The target is a bacterial protein annotated as containing a putative Se/S carrier protein-like domain, and the sequence shown may be just one domain of it. The site lies mainly on its beta strands, drawing on both ends of the chain.

Target: MNDYLILFDNMLGVVAMRKHLTAEGCPFTVTDIPSSLGKACGLGIRLNTDAGMLTGLRTRPQVSHIYLCEQDEFILIAEEAPSLTLR

Starting binder, a nanobody: QVQLQESGGGLVQPGGSLRLSCAASGFTLSDYLTYWVRQAPEKGLEWVSTISDGNILIYYKDSVKGRFTVSRDNAKNTLYLQMNSLKPEDAAQYYCATRDLDKSSRDYRGQGTQVTVSS

Modelled complex:
């Protein structure tokens, strides 16, 4: 069980993940994206879960980044593969 | 005994290069998530780069992309951080760390190696 922060390409991803986690009975928090990450404003989802659950969440729609939360820092552990799509 | 030992730090001028090493003993480095973090005296810990277990997926903090390169030598069980075009803001104590995501344990880190950038 570890603390993770999941970021999304857009709000549709956040809405879909909230619905999924609610259906699975998994506790989570919707949070502002930490300013220390230097990302545009938006929402992310923070949760404590195991590696098996996390692997399944990584592939869900619009997930762009997954960070491991270690006390005062966010360690990037997964990012959407590079795309040829401009912005 | 599980151990990580960082080395290769030192004093370098801006624009210079250093290669940091992280030798692992007591476990196989490629089986774990491994990453570099750094800490400057007036700042908290800052993530620098990650290399995933079993995969060749490598991620870098935006400010070091194109300047830093992570590599792993599996025969020597050693992780490297090649740092080029060093800037004063890169000066810090550098740590390598490993994490087993299947456990609720803190990361395992070495004692670090100091990088100083000054004219």
């Amino acid at each position: 069980m570890n603390d993770y922060l999941i970021l999304f390409d857009n709000m549709l991803g956040v809405v879909a993940m909230r619905k999924h986690l609610t259906a699975e009975g998994c506790p989570f928090t919707v949070t502002d994206i930490p300013s220390s990450l230097g990302k545009a404003c938006g929402l992310g989802i923070r949760l404590n879960t195991d590696a098996g659950m996390l692997t399944g969440l990584r592939t869900r729609p619009q997930v762009s980044h997954i960070y491991l939360c270690e006390q005062d820092e966010f360690i990037l552990i997964a990012e959407e593969a590079p795309s040829l799509t401009l912005r | 005994q599980v151990q990580l030992q960082e080395s290769g730090g030192g004093l370098v001028q801006p624009g210079g290069s250093l290669r940091l090493s992280c030798a692992a003993s007591g476990f196989t480095l490629s089986d774990y998530l491994t990453y570099w973090v750094r800490q400057a005296p007036e700042k908290g810990l800052e993530w620098v780069s990650t290399i995933s277990d079993g995969n060749i997926l490598i991620y870098y903090k935006d400010s070091v992309k194109g300047r830093f390169t992570v590599s792993r030598d599996n025969a020597k069980n050693t992780l490297y951080l090649q740092m080029n075009s060093l800037k004063p803001e890169d000066a810090a104590q550098y740590y390598c760390a490993t994490r087993d995501l299947d456990k609720s344990s803190r990361d395992y880190r070495g004692q670090g190696t100091q990088v100083t950038v000054s004219s």

All structures and binding outcomes here are computational estimates, and none has been measured. Residues are numbered sequentially along each chain, not by an antibody scheme. Every swap is made in the binder, and each design is compared with its parent, the best design so far.

## Design 1: R99L

How does R99L in CDR3 change binding? It boosts predicted binding. Arg99 hydrogen-bonds to target Asn2, rests on Leu68 and forms a salt bridge with Glu70, whereas Leu99 lies against target Ile77 in a shifted pose. Binder Leu101 and Lys103 lose contacts, but Tyr35 now reaches target Leu68 and Glu70, and binder Val37 meets target Ile75. The new seating probably outweighs the losses. This design becomes the parent.

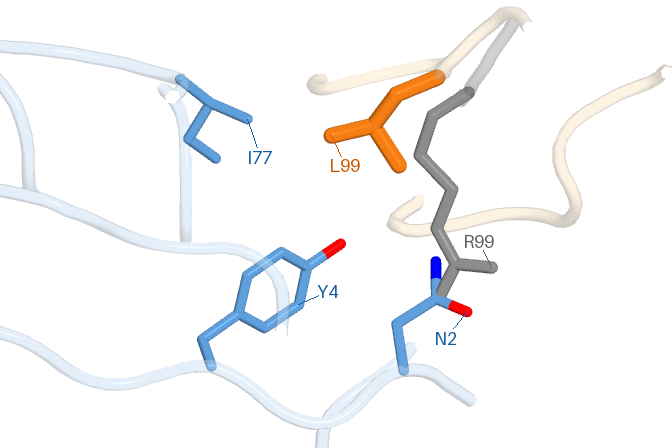
R99L near target Asn2, Tyr4 and Ile77, with the old binder overlaid on the new pose, the old side chain gray, the new orange and target residues blue. Only one of the repeated predictions is pictured each time, with dashes for its possible hydrogen bonds; the discussion ignores those that don't recur across predictions.

## Design 2: S105G

Is binding preserved, improved or reduced after S105G? Greatly reduced, the prediction says. Ser105 in CDR3 only grazes target Asn2, yet the variant has no reliable pose. So faint a contact does not explain the loss.

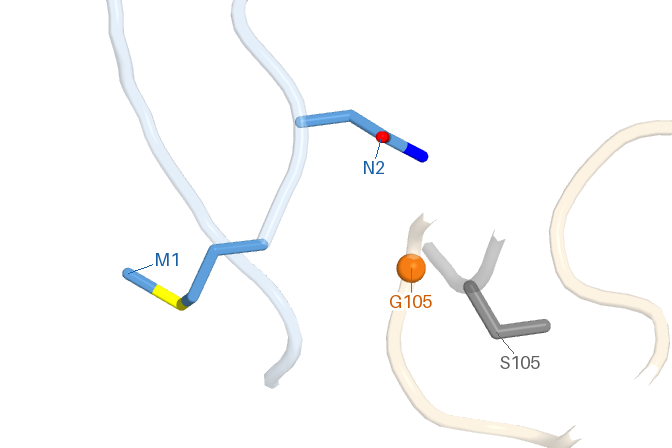
S105G overlaid on the parent's pose, beside target Met1 and Asn2.

## Design 3: S104R

Would S104R make a stronger or weaker candidate? Weaker, as modelled. Ser104 in CDR3 hydrogen-bonds with target Asn2, Tyr4 and the Thr49 backbone, and touches Asp50. Arginine holds no lasting contact, perhaps because it is too long for this polar niche.

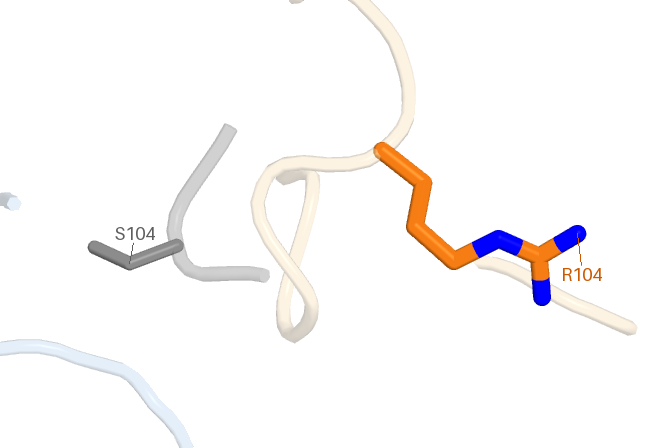
S104R, with the old binder on the new pose and no target residue near enough to draw.

## Design 4: D107R

What does D107R do to binding? It raises predicted binding. Asp107 in CDR3 has no stable partner, while arginine forms a salt bridge with target Glu70, hydrogen-bonds to Asn2 and lies along Asn2 and Leu68. Its reach and positive charge appear to suit this spot. Binder Ser105 also gains a bond to the target's Ala51 backbone. The swap is carried forward.

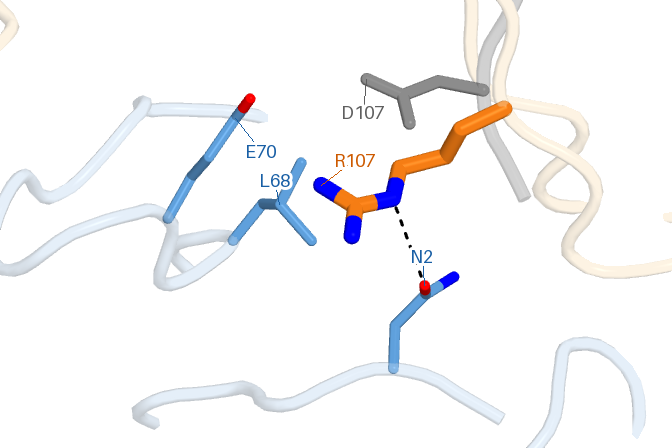
D107R with target Asn2, Leu68 and Glu70.

## Design 5: Y59F

Does binding hold, rise or fall with Y59F? It is predicted to fall sharply. Tyr59 in CDR2 sits against target Leu76 and Glu79, and the variant cannot be placed with confidence. Phenylalanine lacks only the hydroxyl, which suggests that group matters, although this parent shows no bond from it to the target.

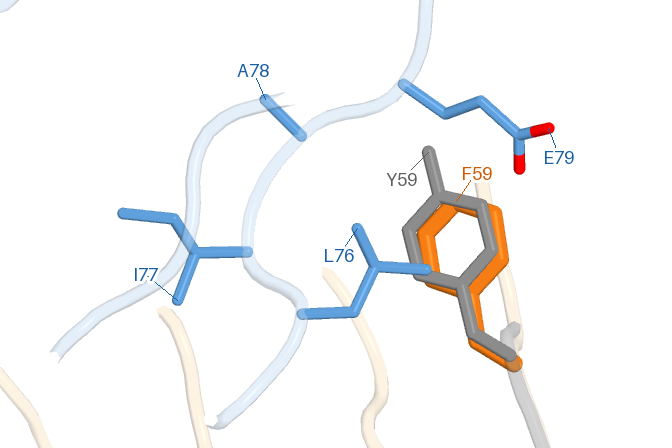
Y59F on the parent's pose, beside target Leu76 to Glu79.

## Design 6: Y35F and Y59K

Is the candidate stronger or weaker with Y35F and Y59K? Far weaker in the model, with no dependable pose. Tyr35 in CDR1 gives up the hydroxyl that bonds to target Glu70, and binder position 59 loses its ring against target Leu76 and Glu79. Either could be responsible.

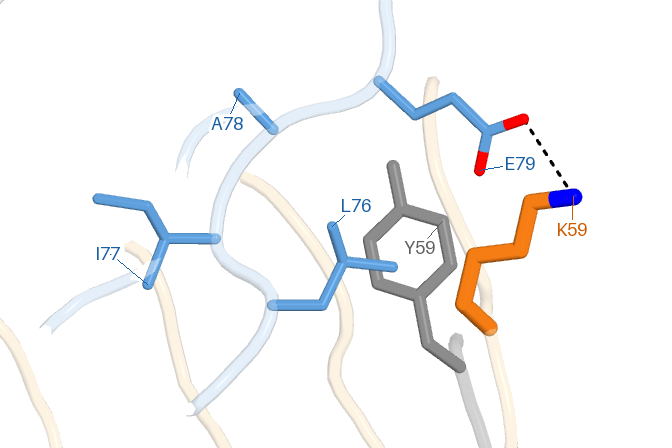
Y59K with target Leu76 to Glu79.

## Design 7: Y59L

How does Y59L affect binding? It severely erodes predicted binding, and no clear pose emerges. A hydrophobic side chain alone seems unable to replace tyrosine against target Leu76 and Glu79.

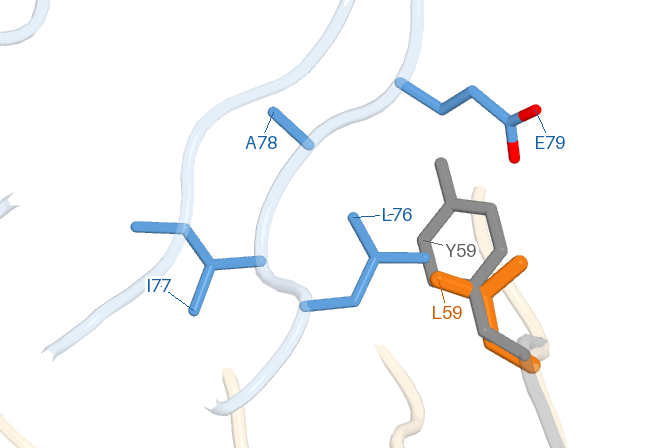
Y59L on the parent's pose, next to target Leu76 to Glu79.

## Design 8: T50V and K103V

Do T50V and K103V preserve, improve or reduce binding? They greatly reduce computed binding, leaving the pose uncertain. Thr50 in CDR2 hydrogen-bonds to the target's Leu76 backbone, which the similarly shaped valine side chain cannot do. Lys103 in CDR3 merely brushes target Ala51. The missing hydroxyl is a plausible cause, but neither swap is tested alone.

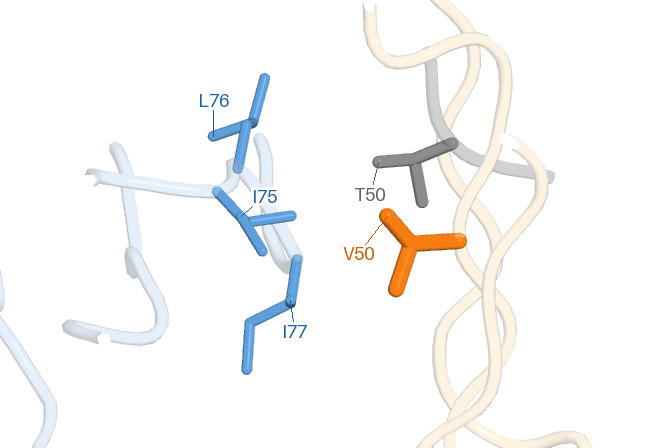
T50V with target Ile75, Leu76 and Ile77.

## Design 9: Y59M and R107N

Would Y59M with R107N bind more strongly or more weakly? Much more weakly, by prediction, with no settled pose. Methionine removes the ring lying on target Leu76 and Glu79, and short, neutral asparagine cannot keep the salt bridge to target Glu70. Both may contribute.

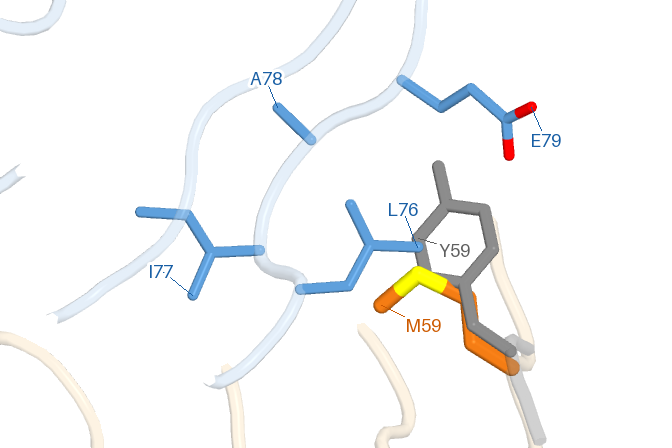
Y59M on the parent's pose, near target Leu76 to Glu79.

## Design 10: T50M and R107Y

What happens to binding with T50M and R107Y? Modelled binding drops steeply, and the binder finds no convincing placement. The pair removes the hydroxyl bonded to target Leu76 and the charge paired with target Glu70, so their effects cannot be separated here.

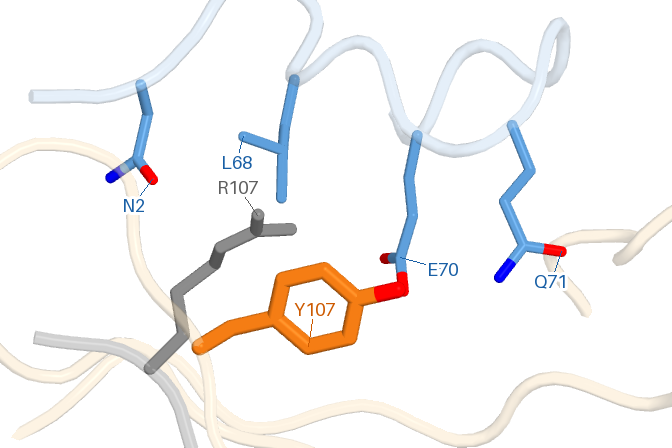
R107Y on the parent's pose, with target Asn2, Leu68, Glu70 and Gln71.

## Design 11: L57R and D102V

Is binding preserved, improved or reduced after L57R and D102V? Improved, the model suggests. Leu57 in CDR2 has no regular partner, while arginine hydrogen-bonds to the target's Glu79 backbone. Asp102 in CDR3 skims target Ala51 and Thr55, and valine skims only Ala51. Neither swap can take sole credit, and both pass into the new parent.

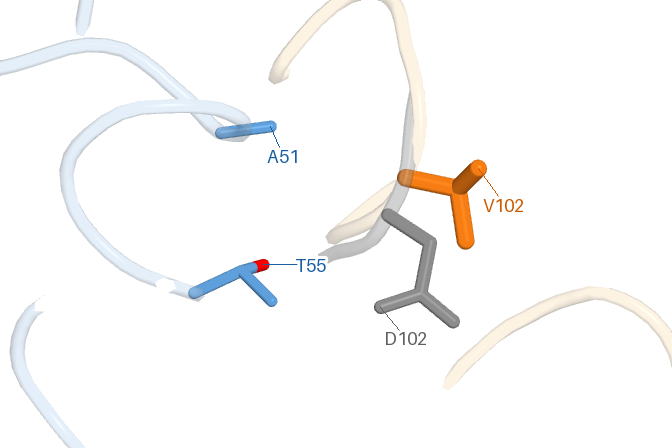
D102V with target Ala51 and Thr55.

## Design 12: D53Q and S105F

Do D53Q and S105F give a stronger or weaker candidate? A weaker one is predicted. Asp53 in CDR2 lightly touches target Arg58, and binder Ser105 hydrogen-bonds with target Asn2 and Ala51. Neither replacement keeps a consistent contact. A new salt bridge from binder Arg57 to target Glu80 apparently fails to compensate.

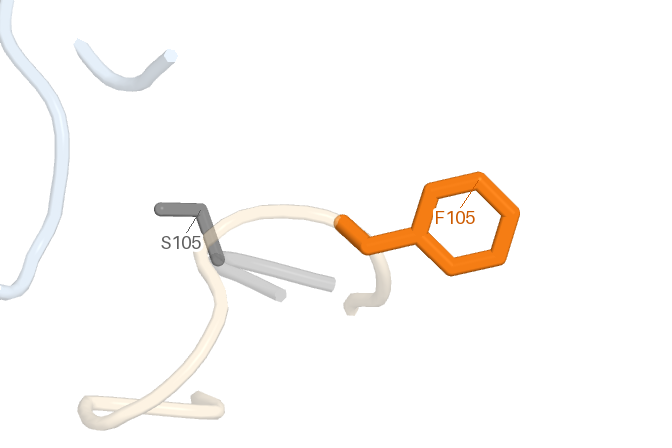
S105F, with the old binder on the new pose and no target residue within drawing range.

## Design 13: Y59T and L99V

How do Y59T and L99V alter binding? They cut predicted binding heavily and leave the pose unresolved. In this parent, Tyr59 covers target Leu76, Ala78 and Glu79 and bonds to the Glu79 backbone, while binder Leu99 meets target Ile77. The shorter replacements may not span those gaps.

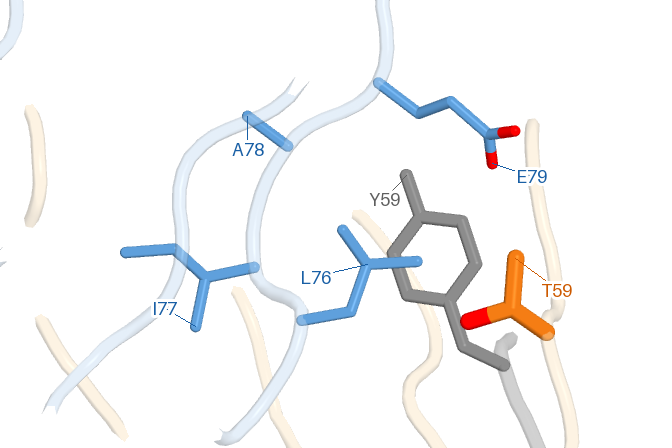
Y59T with target Leu76 to Glu79.

## Design 14: Y35K

Does binding hold, rise or fall with Y35K? It falls a long way in the model, with no trustworthy pose. Binder Tyr35 presses on target Leu68 and Ile75 while bonding to Glu70. Lysine could in principle pair with that glutamate, but probably cannot replace the ring's packing.

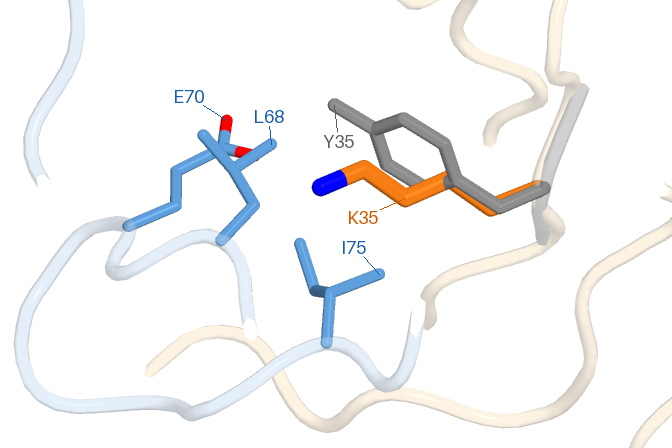
Y35K on the parent's pose, with target Leu68, Glu70 and Ile75.

## Design 15: S105G

Would S105G strengthen or weaken the present parent? Neither, as predicted binding is about equal. Glycine keeps the backbone bond to target Asn2 and loses serine's bond to Ala51, which thus seems dispensable. The parent stays. The same swap is very costly in design 2, so its effect depends on the rest of the binder.

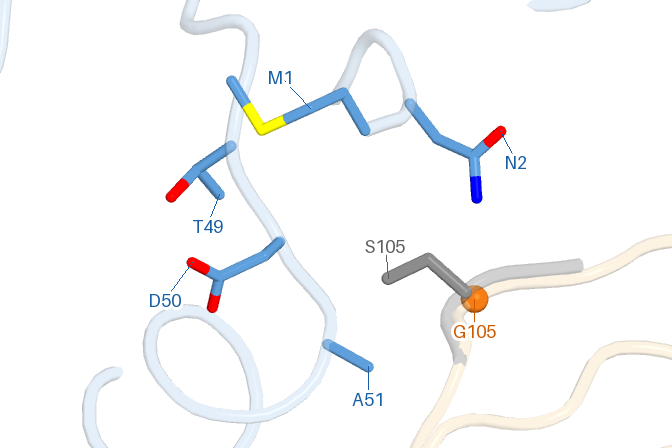
S105G with target Met1, Asn2, Thr49, Asp50 and Ala51.

## Design 16: R107Y

What does R107Y alone do to binding? It sharply lowers computed binding. Tyrosine keeps none of arginine's contacts with target Asn2, Leu68 and Glu70. Binder Arg57, Leu101 and Ser105 also lose hydrogen bonds, though Ser104 gains one to target Ala51. Arg107 therefore appears to steady the wider interface.

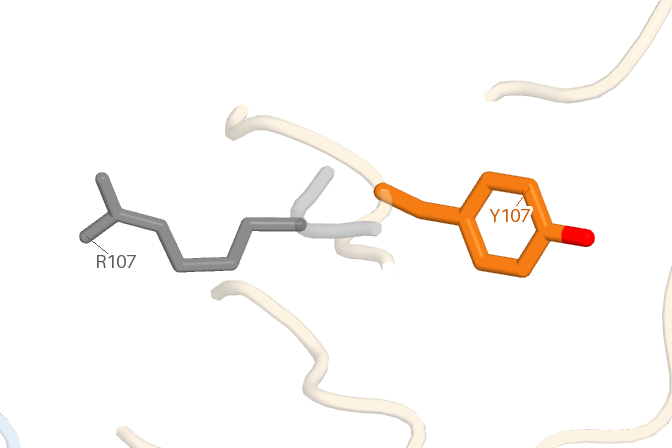
R107Y, with the old binder on the new pose and no target residue close enough to show.

## Design 17: V102I

Is binding preserved, improved or reduced after V102I? Roughly preserved, by prediction. Both side chains only just reach target Ala51, so the extra carbon presumably has little to act on. The parent keeps valine.

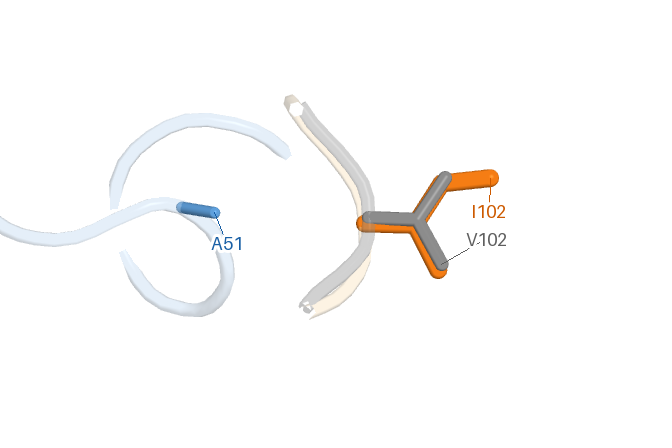
V102I with target Ala51.

## Design 18: Y35L and R107Y

Would Y35L with R107Y be a stronger or weaker candidate? Far weaker as computed, with no well-defined pose. Leucine cannot make binder Tyr35's hydrogen bond to target Glu70, and the salt bridge from Arg107 goes too. Since R107Y is very costly alone, leucine's share is unknown.

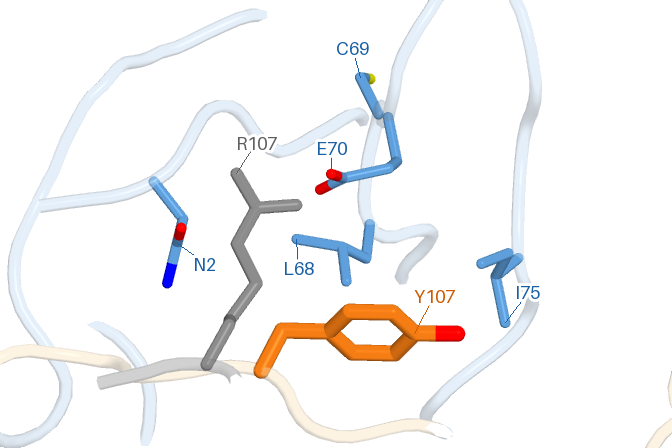
R107Y with target Asn2, Leu68, Cys69, Glu70 and Ile75.

## Design 19: R57N

How does R57N change binding? It leaves predicted binding about as is, and the parent stays. Asparagine drops the bond to the target's Glu79 backbone and finds no lasting substitute. That bond thus seems unlikely to explain the gain in design 11.

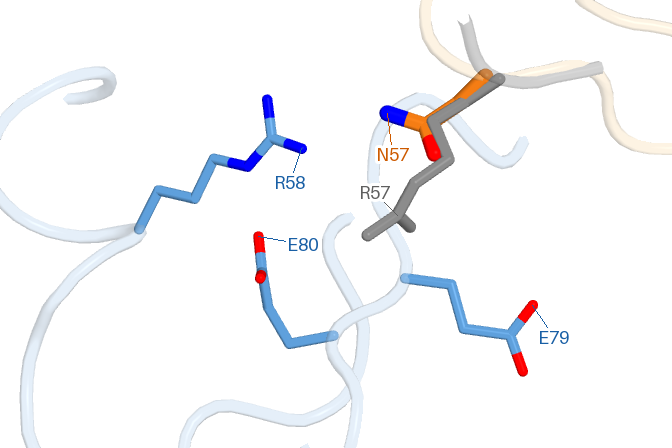
R57N with target Arg58, Glu79 and Glu80.

## What does this target want?

The best design is design 11, carrying L57R, R99L, D102V and D107R. It is predicted to bind far better than the start, with moderate confidence in the modelled interface.

Its sequence: QVQLQESGGGLVQPGGSLRLSCAASGFTLSDYLTYWVRQAPEKGLEWVSTISDGNIRIYYKDSVKGRFTVSRDNAKNTLYLQMNSLKPEDAAQYYCATLDLVKSSRRYRGQGTQVTVSS

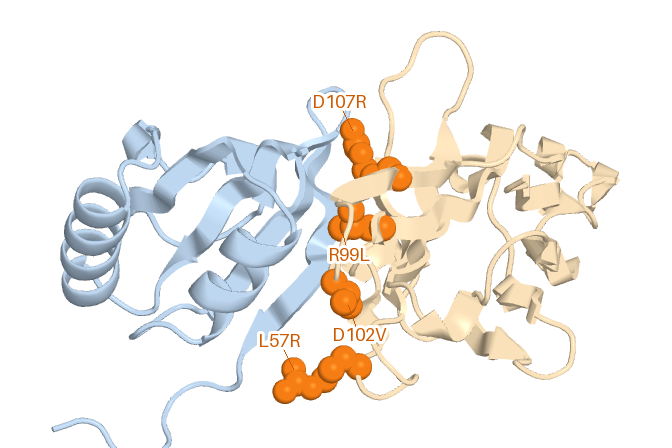
The final complex, with the target pale blue, the binder pale orange and side chains that differ from the start as orange spheres.

The predictions favor hydrophobic cover for the target's strand at Ile75, Leu76 and Ile77, supplied by binder Leu33, Val37, Trp47 and Leu99. Of these, only position 99 is varied, and there leucine beats arginine. They also favor arginine at binder 107 and tyrosine at 35, each combining packing on target Leu68 with a polar link to Glu70.

At binder 59 they favor tyrosine, which lies along target Leu76, Ala78 and Glu79 and which even phenylalanine cannot replace. Binder Thr50, bonded to the target's Leu76 backbone, looks worth keeping, though it is only changed in paired swaps.

Binder positions 57 and 102 tolerate the alternatives tried on the best design, as does glycine at 105. The predictions argue against replacing Tyr35, Tyr59 or Arg107, and against bulky side chains at binder 104 and, less certainly, 105.